Target, a methyltransferase from Sulfurimonas: MKTTEFYNTKSTELIDRYDKADMSLLHNLFIKYIPLNSSVIDIGFGSGRDLQFLYDNGYDVWGIDPSSEFIKNAKNRFSDKKDHFFKTSVPFQKELLELNEKFEAVISIAVWMHFKQSKYEEVVANIVQLTKPDSSIIISYSDGKRLNDERYFEDVNLVYLIELFNSRGFTLVETIKHEDSLNRKNISWKTVIFKND

Starting design, a 91-residue minibinder: SRRETPRERRLRRLLRELLRESGGALPPHERRAIAIGVDDPGAPNLRSSMKAIRRAFLARVRAGETGLSRRAERRVLRIIRQILRVLGASV

Modelled complex:
Amino acid sequence: MKTTEFYNTKSTELIDRYDKADMSLLHNLFIKYIPLNSSVIDIGFGSGRDLQFLYDNGYDVWGIDPSSEFIKNAKNRFSDKKDHFFKTSVPFQKELLELNEKFEAVISIAVWMHFKQSKYEEVVANIVQLTKPDSSIIISYSDGKRLNDERYFEDVNLVYLIELFNSRGFTLVETIKHEDSLNRKNISWKTVIFKND
Amino acid sequence: SRRETPRERRLRRLLRELLRESGGALPPHERRAIAIGVDDPGAPNLRSSMKAIRRAFLARVRAGETGLSRRAERRVLRIIRQILRVLGASV
């Protein structure tokens, strides 16, 4: 079962409780590491829940996602920001590489466990290209194997990811481990924050 | 546990005073940023966030939207200025 399908098949109460718990911890990290009223791009924003938090709190929100449906939803939800959402993925397509905008933060939440390590270098380069001096990169991902899981997940190679960001001037400044709020065995979550100075 | 520096102690006191004196005049996300500073006076972006809070509070004062007396508004602005002085002195 894919993570998305898991959420879709659970009761609204379980999904809501899990989402609220994870959002509180993660959203405090956004406030801590992203200057108020600055610009943020969300790589793989999905339903737009994290973008909604940032939007409601005065941030200038931007996003990319490969899903036409999520792009349409984001343009409807954030109607004064319609030109801030791009249908693409990492590694970037040509049109996003021509974007002149840089950001105080790049966030990428629950995406990296689906990347092959062979893609890390290109994706890191894409993310760094989007950053301003004195910016933050916030990445959240799950570790562990799911019981009887039909889907394949790769554990994130954090050591390699740190090396790639270090070589581009970004230092790991915090790692936070948190338990899966749906109490799935052998699943844990990490949020890692990189900063350039 | 690591000992708190005099600067950190002063900064914590001022941030707590700001939370107390401002009450509901600051929106939740601004209060959250201040509270994070209480827990970690070395938090990155605290200076930038405090500058944004001052700017927004001044706008609310000009619009008559703080819910505070003018005396209380002056106290809040004085506390914010003191915080920014401590944060700027480290630069």

The site on the target comprises helical residues N28, I31, K32, Y33, F53 and N57, loop residues I34, P35, L36, N37, G58, E104 and D134, and K195 on a strand. Nothing here is measured: the complexes are computed, and effects on binding are estimated from their interfaces. Each mutant is made from, and compared with, the best design so far, called the incumbent. The first incumbent is the starting design, which cannot be placed on the target with confidence.

R32H/S49I, in binder helices 2 and 3, is predicted to be deleterious. It trades a long cationic side chain for an imidazole and a small hydroxyl for a branched hydrocarbon. Neither design docks reliably, so there are no contacts to explain the loss, and the pair is dropped.

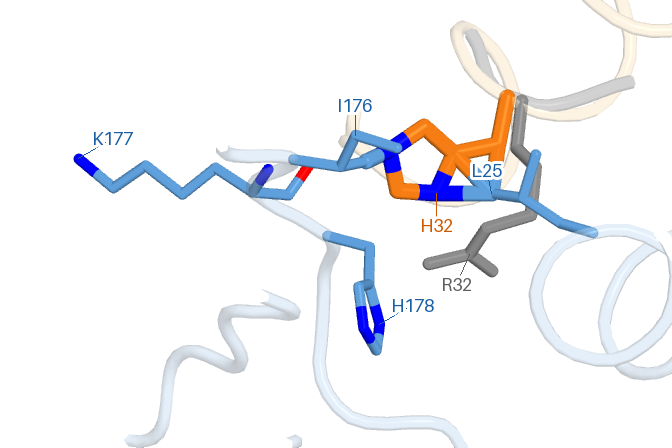
R32H near target L25, I176, K177 and H178, with the old binder laid onto the new pose, the old side chain gray, the new one orange and target residues blue. Each close-up shows one of several predicted models, with close polar atoms joined by dashes; only those that persist from model to model count as bonds in the text.

D40N/A43E, in the loop between binder helices 2 and 3, gives a predicted loss. Together the substitutions move a negative charge three residues along the chain. The binder's placement remains uncertain, leaving the cause unknown, and the starting design stays.

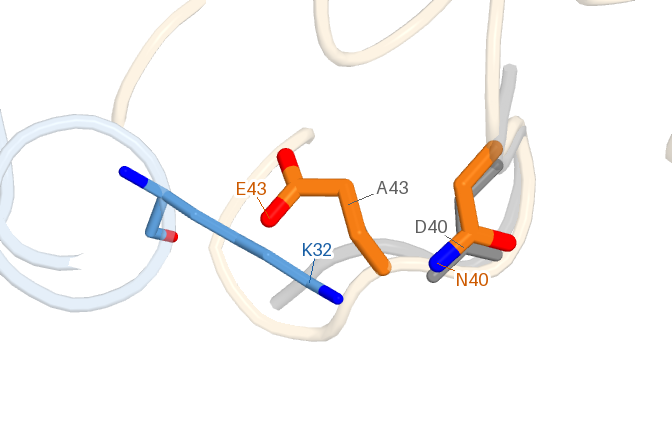
D40N and A43E, shown with target K32.

R32L, in binder helix 2, is predicted to be neutral. Replacing the charged side chain with a hydrophobic one still yields no dependable complex, so the result says little about what this position prefers. The substitution is not kept.

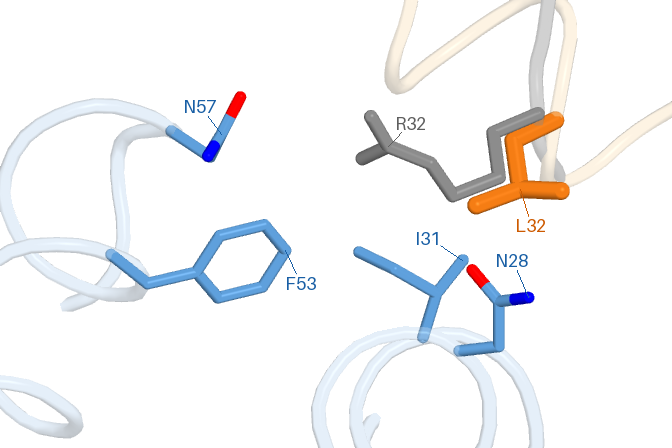
R32L with target N28, I31, F53 and N57.

With H29N/S48A, in binder helices 2 and 3, predicted affinity increases. The binder now has a defined position on the target. Its N29 rests against target N57 and hydrogen-bonds to that residue's backbone, while its A48 lies against target P35. An amide suits an exposed backbone group, and a methyl suits the nonpolar proline ring, but neither substitution is tested alone, so the credit cannot be divided. The double mutant becomes the incumbent.

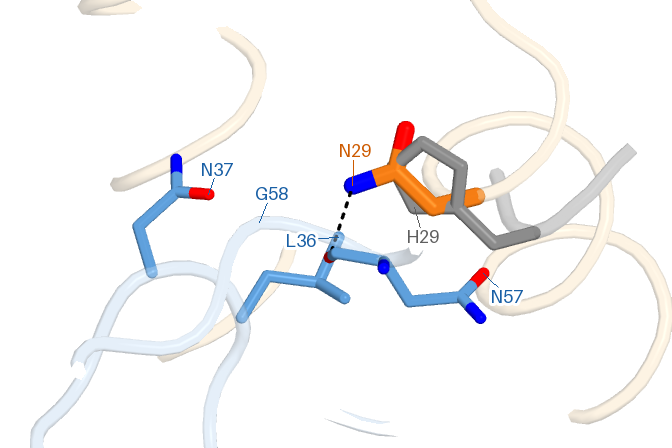
H29N with target L36, N37, N57 and G58.

E30Q, in binder helix 2, is predicted to be harmful. The incumbent's E30 only grazes target L36, yet exchanging its carboxylate for an amide of nearly the same size makes the docking uncertain. So faint a contact does not explain the result. The glutamate may matter within the binder, perhaps by balancing nearby arginines, and it is retained.

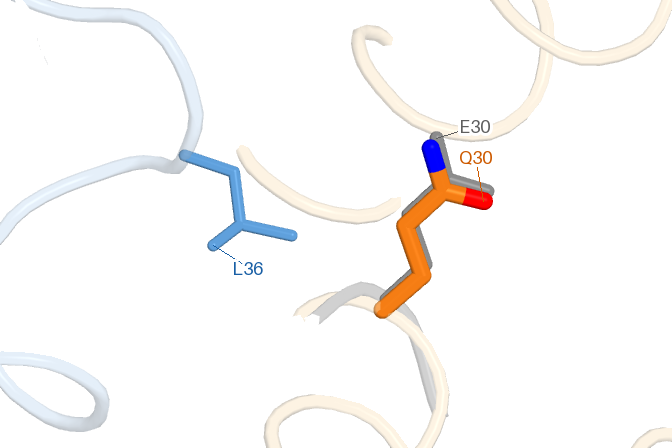
E30Q beside target L36.

R32L/A33D, at adjacent positions in binder helix 2, brings a large predicted loss. In the incumbent, R32 brushes target N28, I31 and F53, and A33 sits against target L36; the mutant has no reliable placement. Pressing a carboxylate against a leucine is a plausible cause, since the charge would shed water without gaining a partner. However, R32L was tested alone only in a design that did not dock reliably, so either substitution could contribute. Both are discarded.

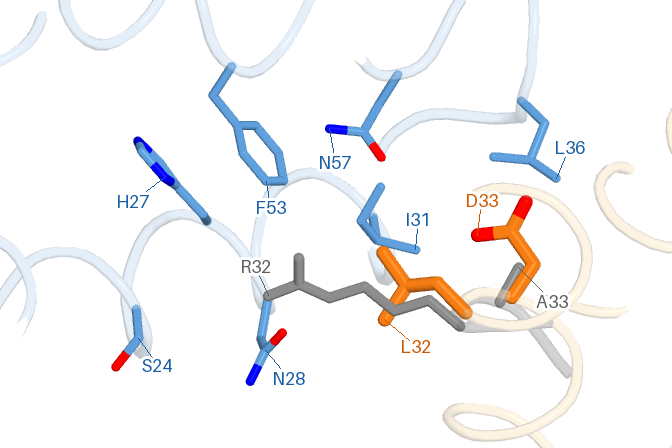
R32L/A33D laid onto the incumbent's pose, with target residues including N28, I31, L36 and F53.

A48R, in binder helix 3, is predicted to be beneficial. Alanine touches only target P35. Arginine keeps that contact, forms salt bridges with target E104 and D134, and hydrogen-bonds to the D134 backbone. The gain probably draws on both parts of the side chain: the aliphatic stem can cover the proline while the guanidinium reaches the acidic residues beyond it. R48 joins N29 in the incumbent.

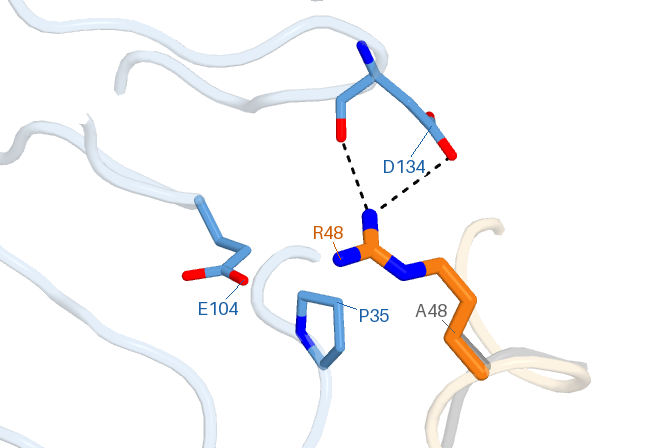
A48R with target P35, E104 and D134.

Predicted affinity decreases sharply with E30D, in binder helix 2. The glutamate has just a glancing contact with target L36, but shortening it by one methylene leaves the complex ill defined. Again the interface offers no explanation. Taken with E30Q, this suggests that both length and charge matter, and aspartate's weaker tendency to form helices may add to the cost. The incumbent keeps E30.

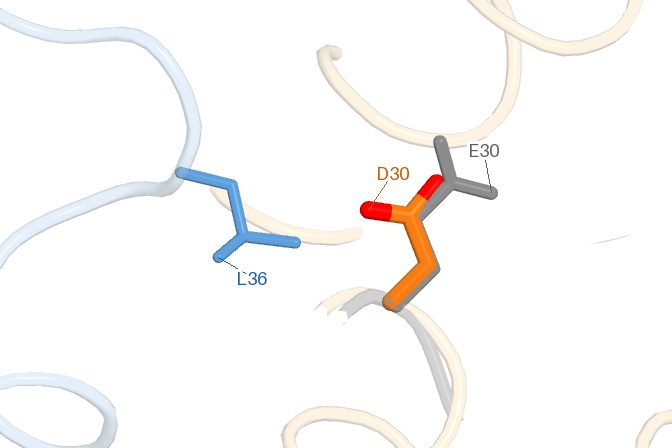
E30D laid onto the incumbent's pose, next to target L36.

I36Q, further along binder helix 2, is predicted to be strongly deleterious. Isoleucine nestles against target I31 and K32, whereas the glutamine mutant cannot be positioned with confidence. An isoleucine and the hydrocarbon stem of a lysine present a largely nonpolar surface, which a flexible polar amide probably covers poorly. I36 stays in the binder.

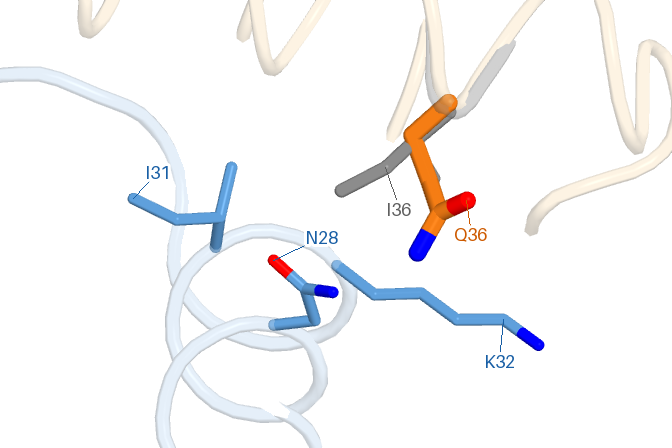
I36Q superimposed on the incumbent's pose, with target N28, I31 and K32.

N45Y, in binder helix 3, results in a predicted loss. Asparagine hydrogen-bonds to the backbone of target Y33 and lies against Y33 and P35. Tyrosine reaches further, touching target Y33, I34, P35 and D134 and hydrogen-bonding to K195 and the backbones of D134 and S135, but it gives up the bond to the Y33 backbone. A wider spread of contacts is not necessarily a better fit, and the ring may be too bulky for a close approach here. The mutant is set aside.

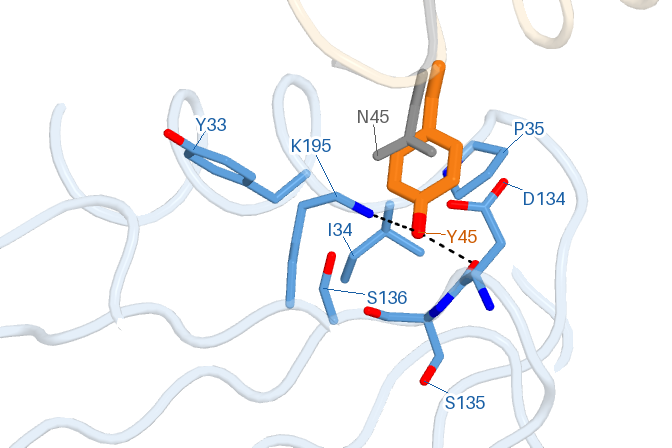
N45Y among target Y33, I34, P35, D134, S135, S136 and K195.

With D40Q, in the binder loop after helix 2, predicted affinity decreases. Aspartate forms a salt bridge with target K32. Glutamine still touches that lysine and hydrogen-bonds to it, but the binder shifts and its P44 loses contact with target K195. The charge pair appears to help hold the loop in position in a way that a neutral hydrogen bond does not, and D40 is retained.

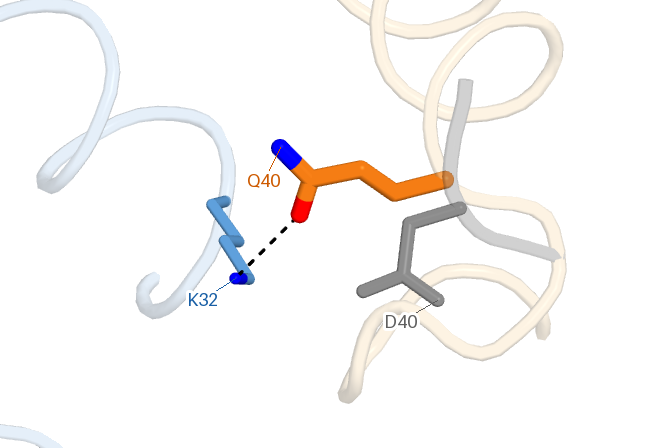
D40Q beside target K32.

P6R, in binder helix 1, is predicted to be harmless, with no gain either. Neither proline nor arginine makes a consistent contact with the target, which probably explains why so marked a change in chemistry has so little effect. The incumbent is unchanged.

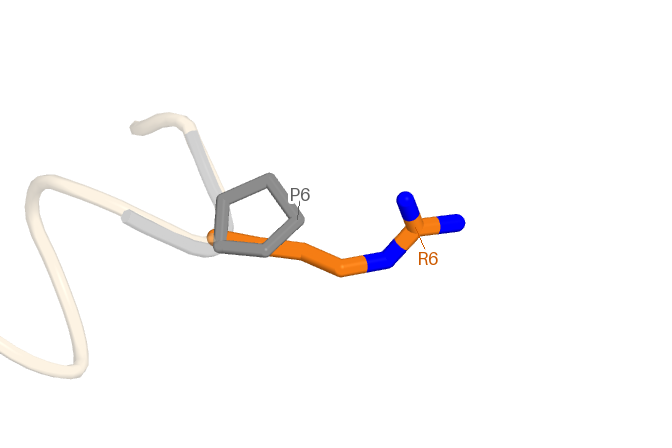
P6R, with no target residue near enough to be drawn.

I36L, in binder helix 2, is predicted to be harmful. Leucine meets the same target residues as isoleucine, I31 and K32, so the contacts alone do not account for the difference. The two side chains are isomers that branch at different carbons. Together with I36Q, this suggests that the surface favors isoleucine's particular shape as well as its nonpolar character. Isoleucine remains.

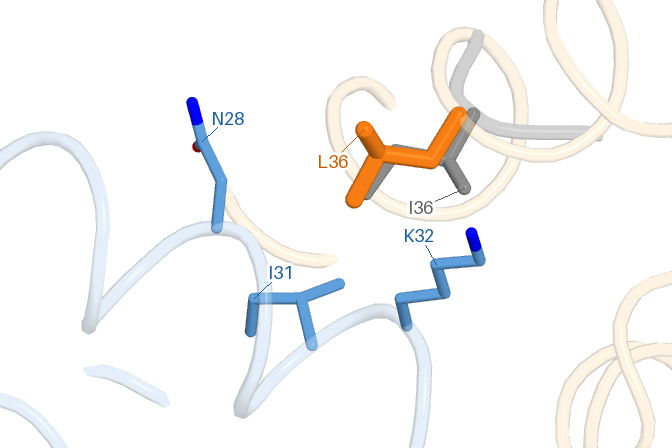
I36L with target N28, I31 and K32.

N45S, in binder helix 3, produces a large predicted gain. In place of asparagine's hydrogen bond to the target Y33 backbone, serine bonds to the backbones of target I31 and K32, and its own backbone also bonds to that of K32. It lies against target Y33, I34 and P35, and elsewhere binder I36 picks up a contact with target N28. The shorter side chain probably lets the two chains draw closer, with the hydroxyl well placed for exposed backbone groups. That reading also fits the loss with tyrosine. S45 is carried forward with N29 and R48.

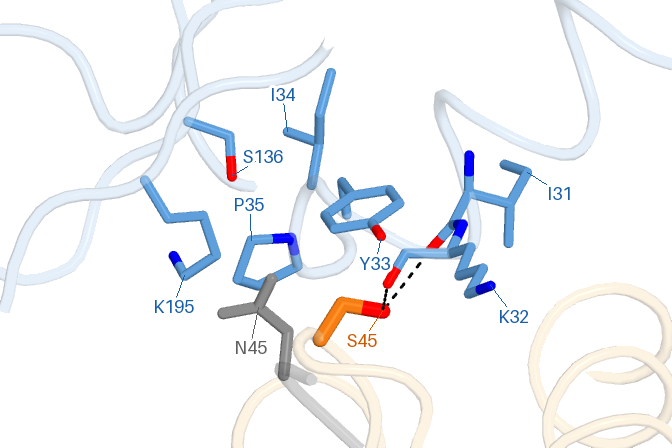
N45S among target I31, K32, Y33, I34, P35, S136 and K195.

E30I/I36Q, both in binder helix 2, is predicted to be very harmful. The incumbent's E30 skims target L36 and its I36 covers target N28, I31 and K32, while the mutant has no trustworthy binding mode. I36Q alone caused a large predicted loss in an earlier incumbent and may be enough to explain this one. The share due to E30I is unknown, and neither is adopted.

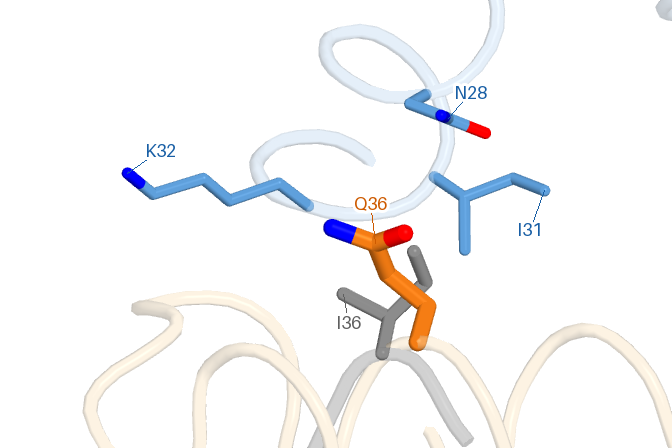
The I36Q substitution of the double mutant, with target N28, I31 and K32.

Predicted affinity decreases steeply with S45W, in binder helix 3. Serine is tucked against target residues I31 to P35 and hydrogen-bonded to the backbone there; with tryptophan, the binder no longer docks convincingly. The indole likely has no room so near the target's main chain, consistent with serine outperforming asparagine and asparagine outperforming tyrosine. S45 stays.

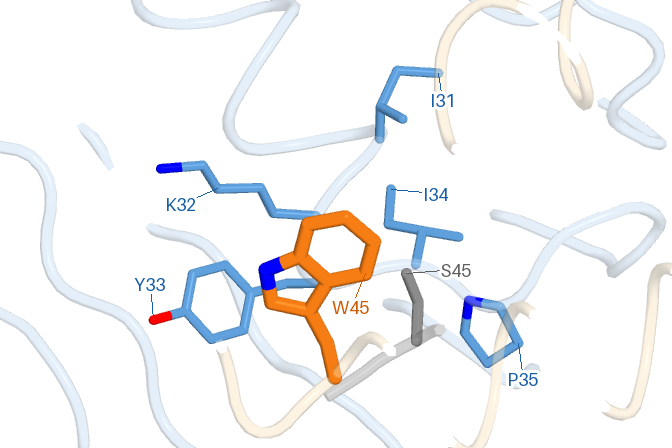
S45W with target I31, K32, Y33, I34 and P35.

The best design overall is H29N/N45S/S48R, which has a confidently modelled interface and a large predicted gain over the start: SRRETPRERRLRRLLRELLRESGGALPPNERRAIAIGVDDPGAPSLRRSMKAIRRAFLARVRAGETGLSRRAERRVLRIIRQILRVLGASV

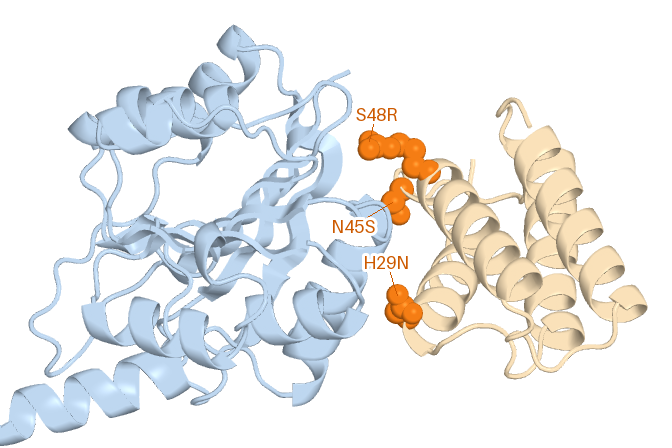
The whole final complex, with the target pale blue, the binder pale orange and the side chains of H29N/N45S/S48R as orange spheres.

The predictions favor a binder that fits closely around target residues I31 to L36, with polar anchors on either side. Binder position 45 does best with a small hydrogen-bonding side chain, serine, that meets the backbone of target I31 and K32. Position 48 favors a long cation, arginine, that crosses target P35 to reach E104 and D134. Position 36 favors isoleucine against target N28, I31 and K32, and position 40 a carboxylate paired with target K32. Asparagine at position 29 bonds to the target N57 backbone, although its separate contribution is untested.

The rest of the modelled interface is largely packing. Binder A33, S49 and I53 surround target L36, with S49 also bonding to its backbone. Binder R32 leans on target F53, binder A43 on target K32, and binder P44 on target K32, Y33 and K195. None of these positions is varied alone in a reliably docked design, so their preferences are less certain.

The predictions argue against aromatic bulk at binder position 45, glutamine or even leucine at 36, and removing the charge at 40. More tentatively, they argue against an acid at 33, facing target L36. They also favor leaving binder E30 alone, despite how little it touches the target.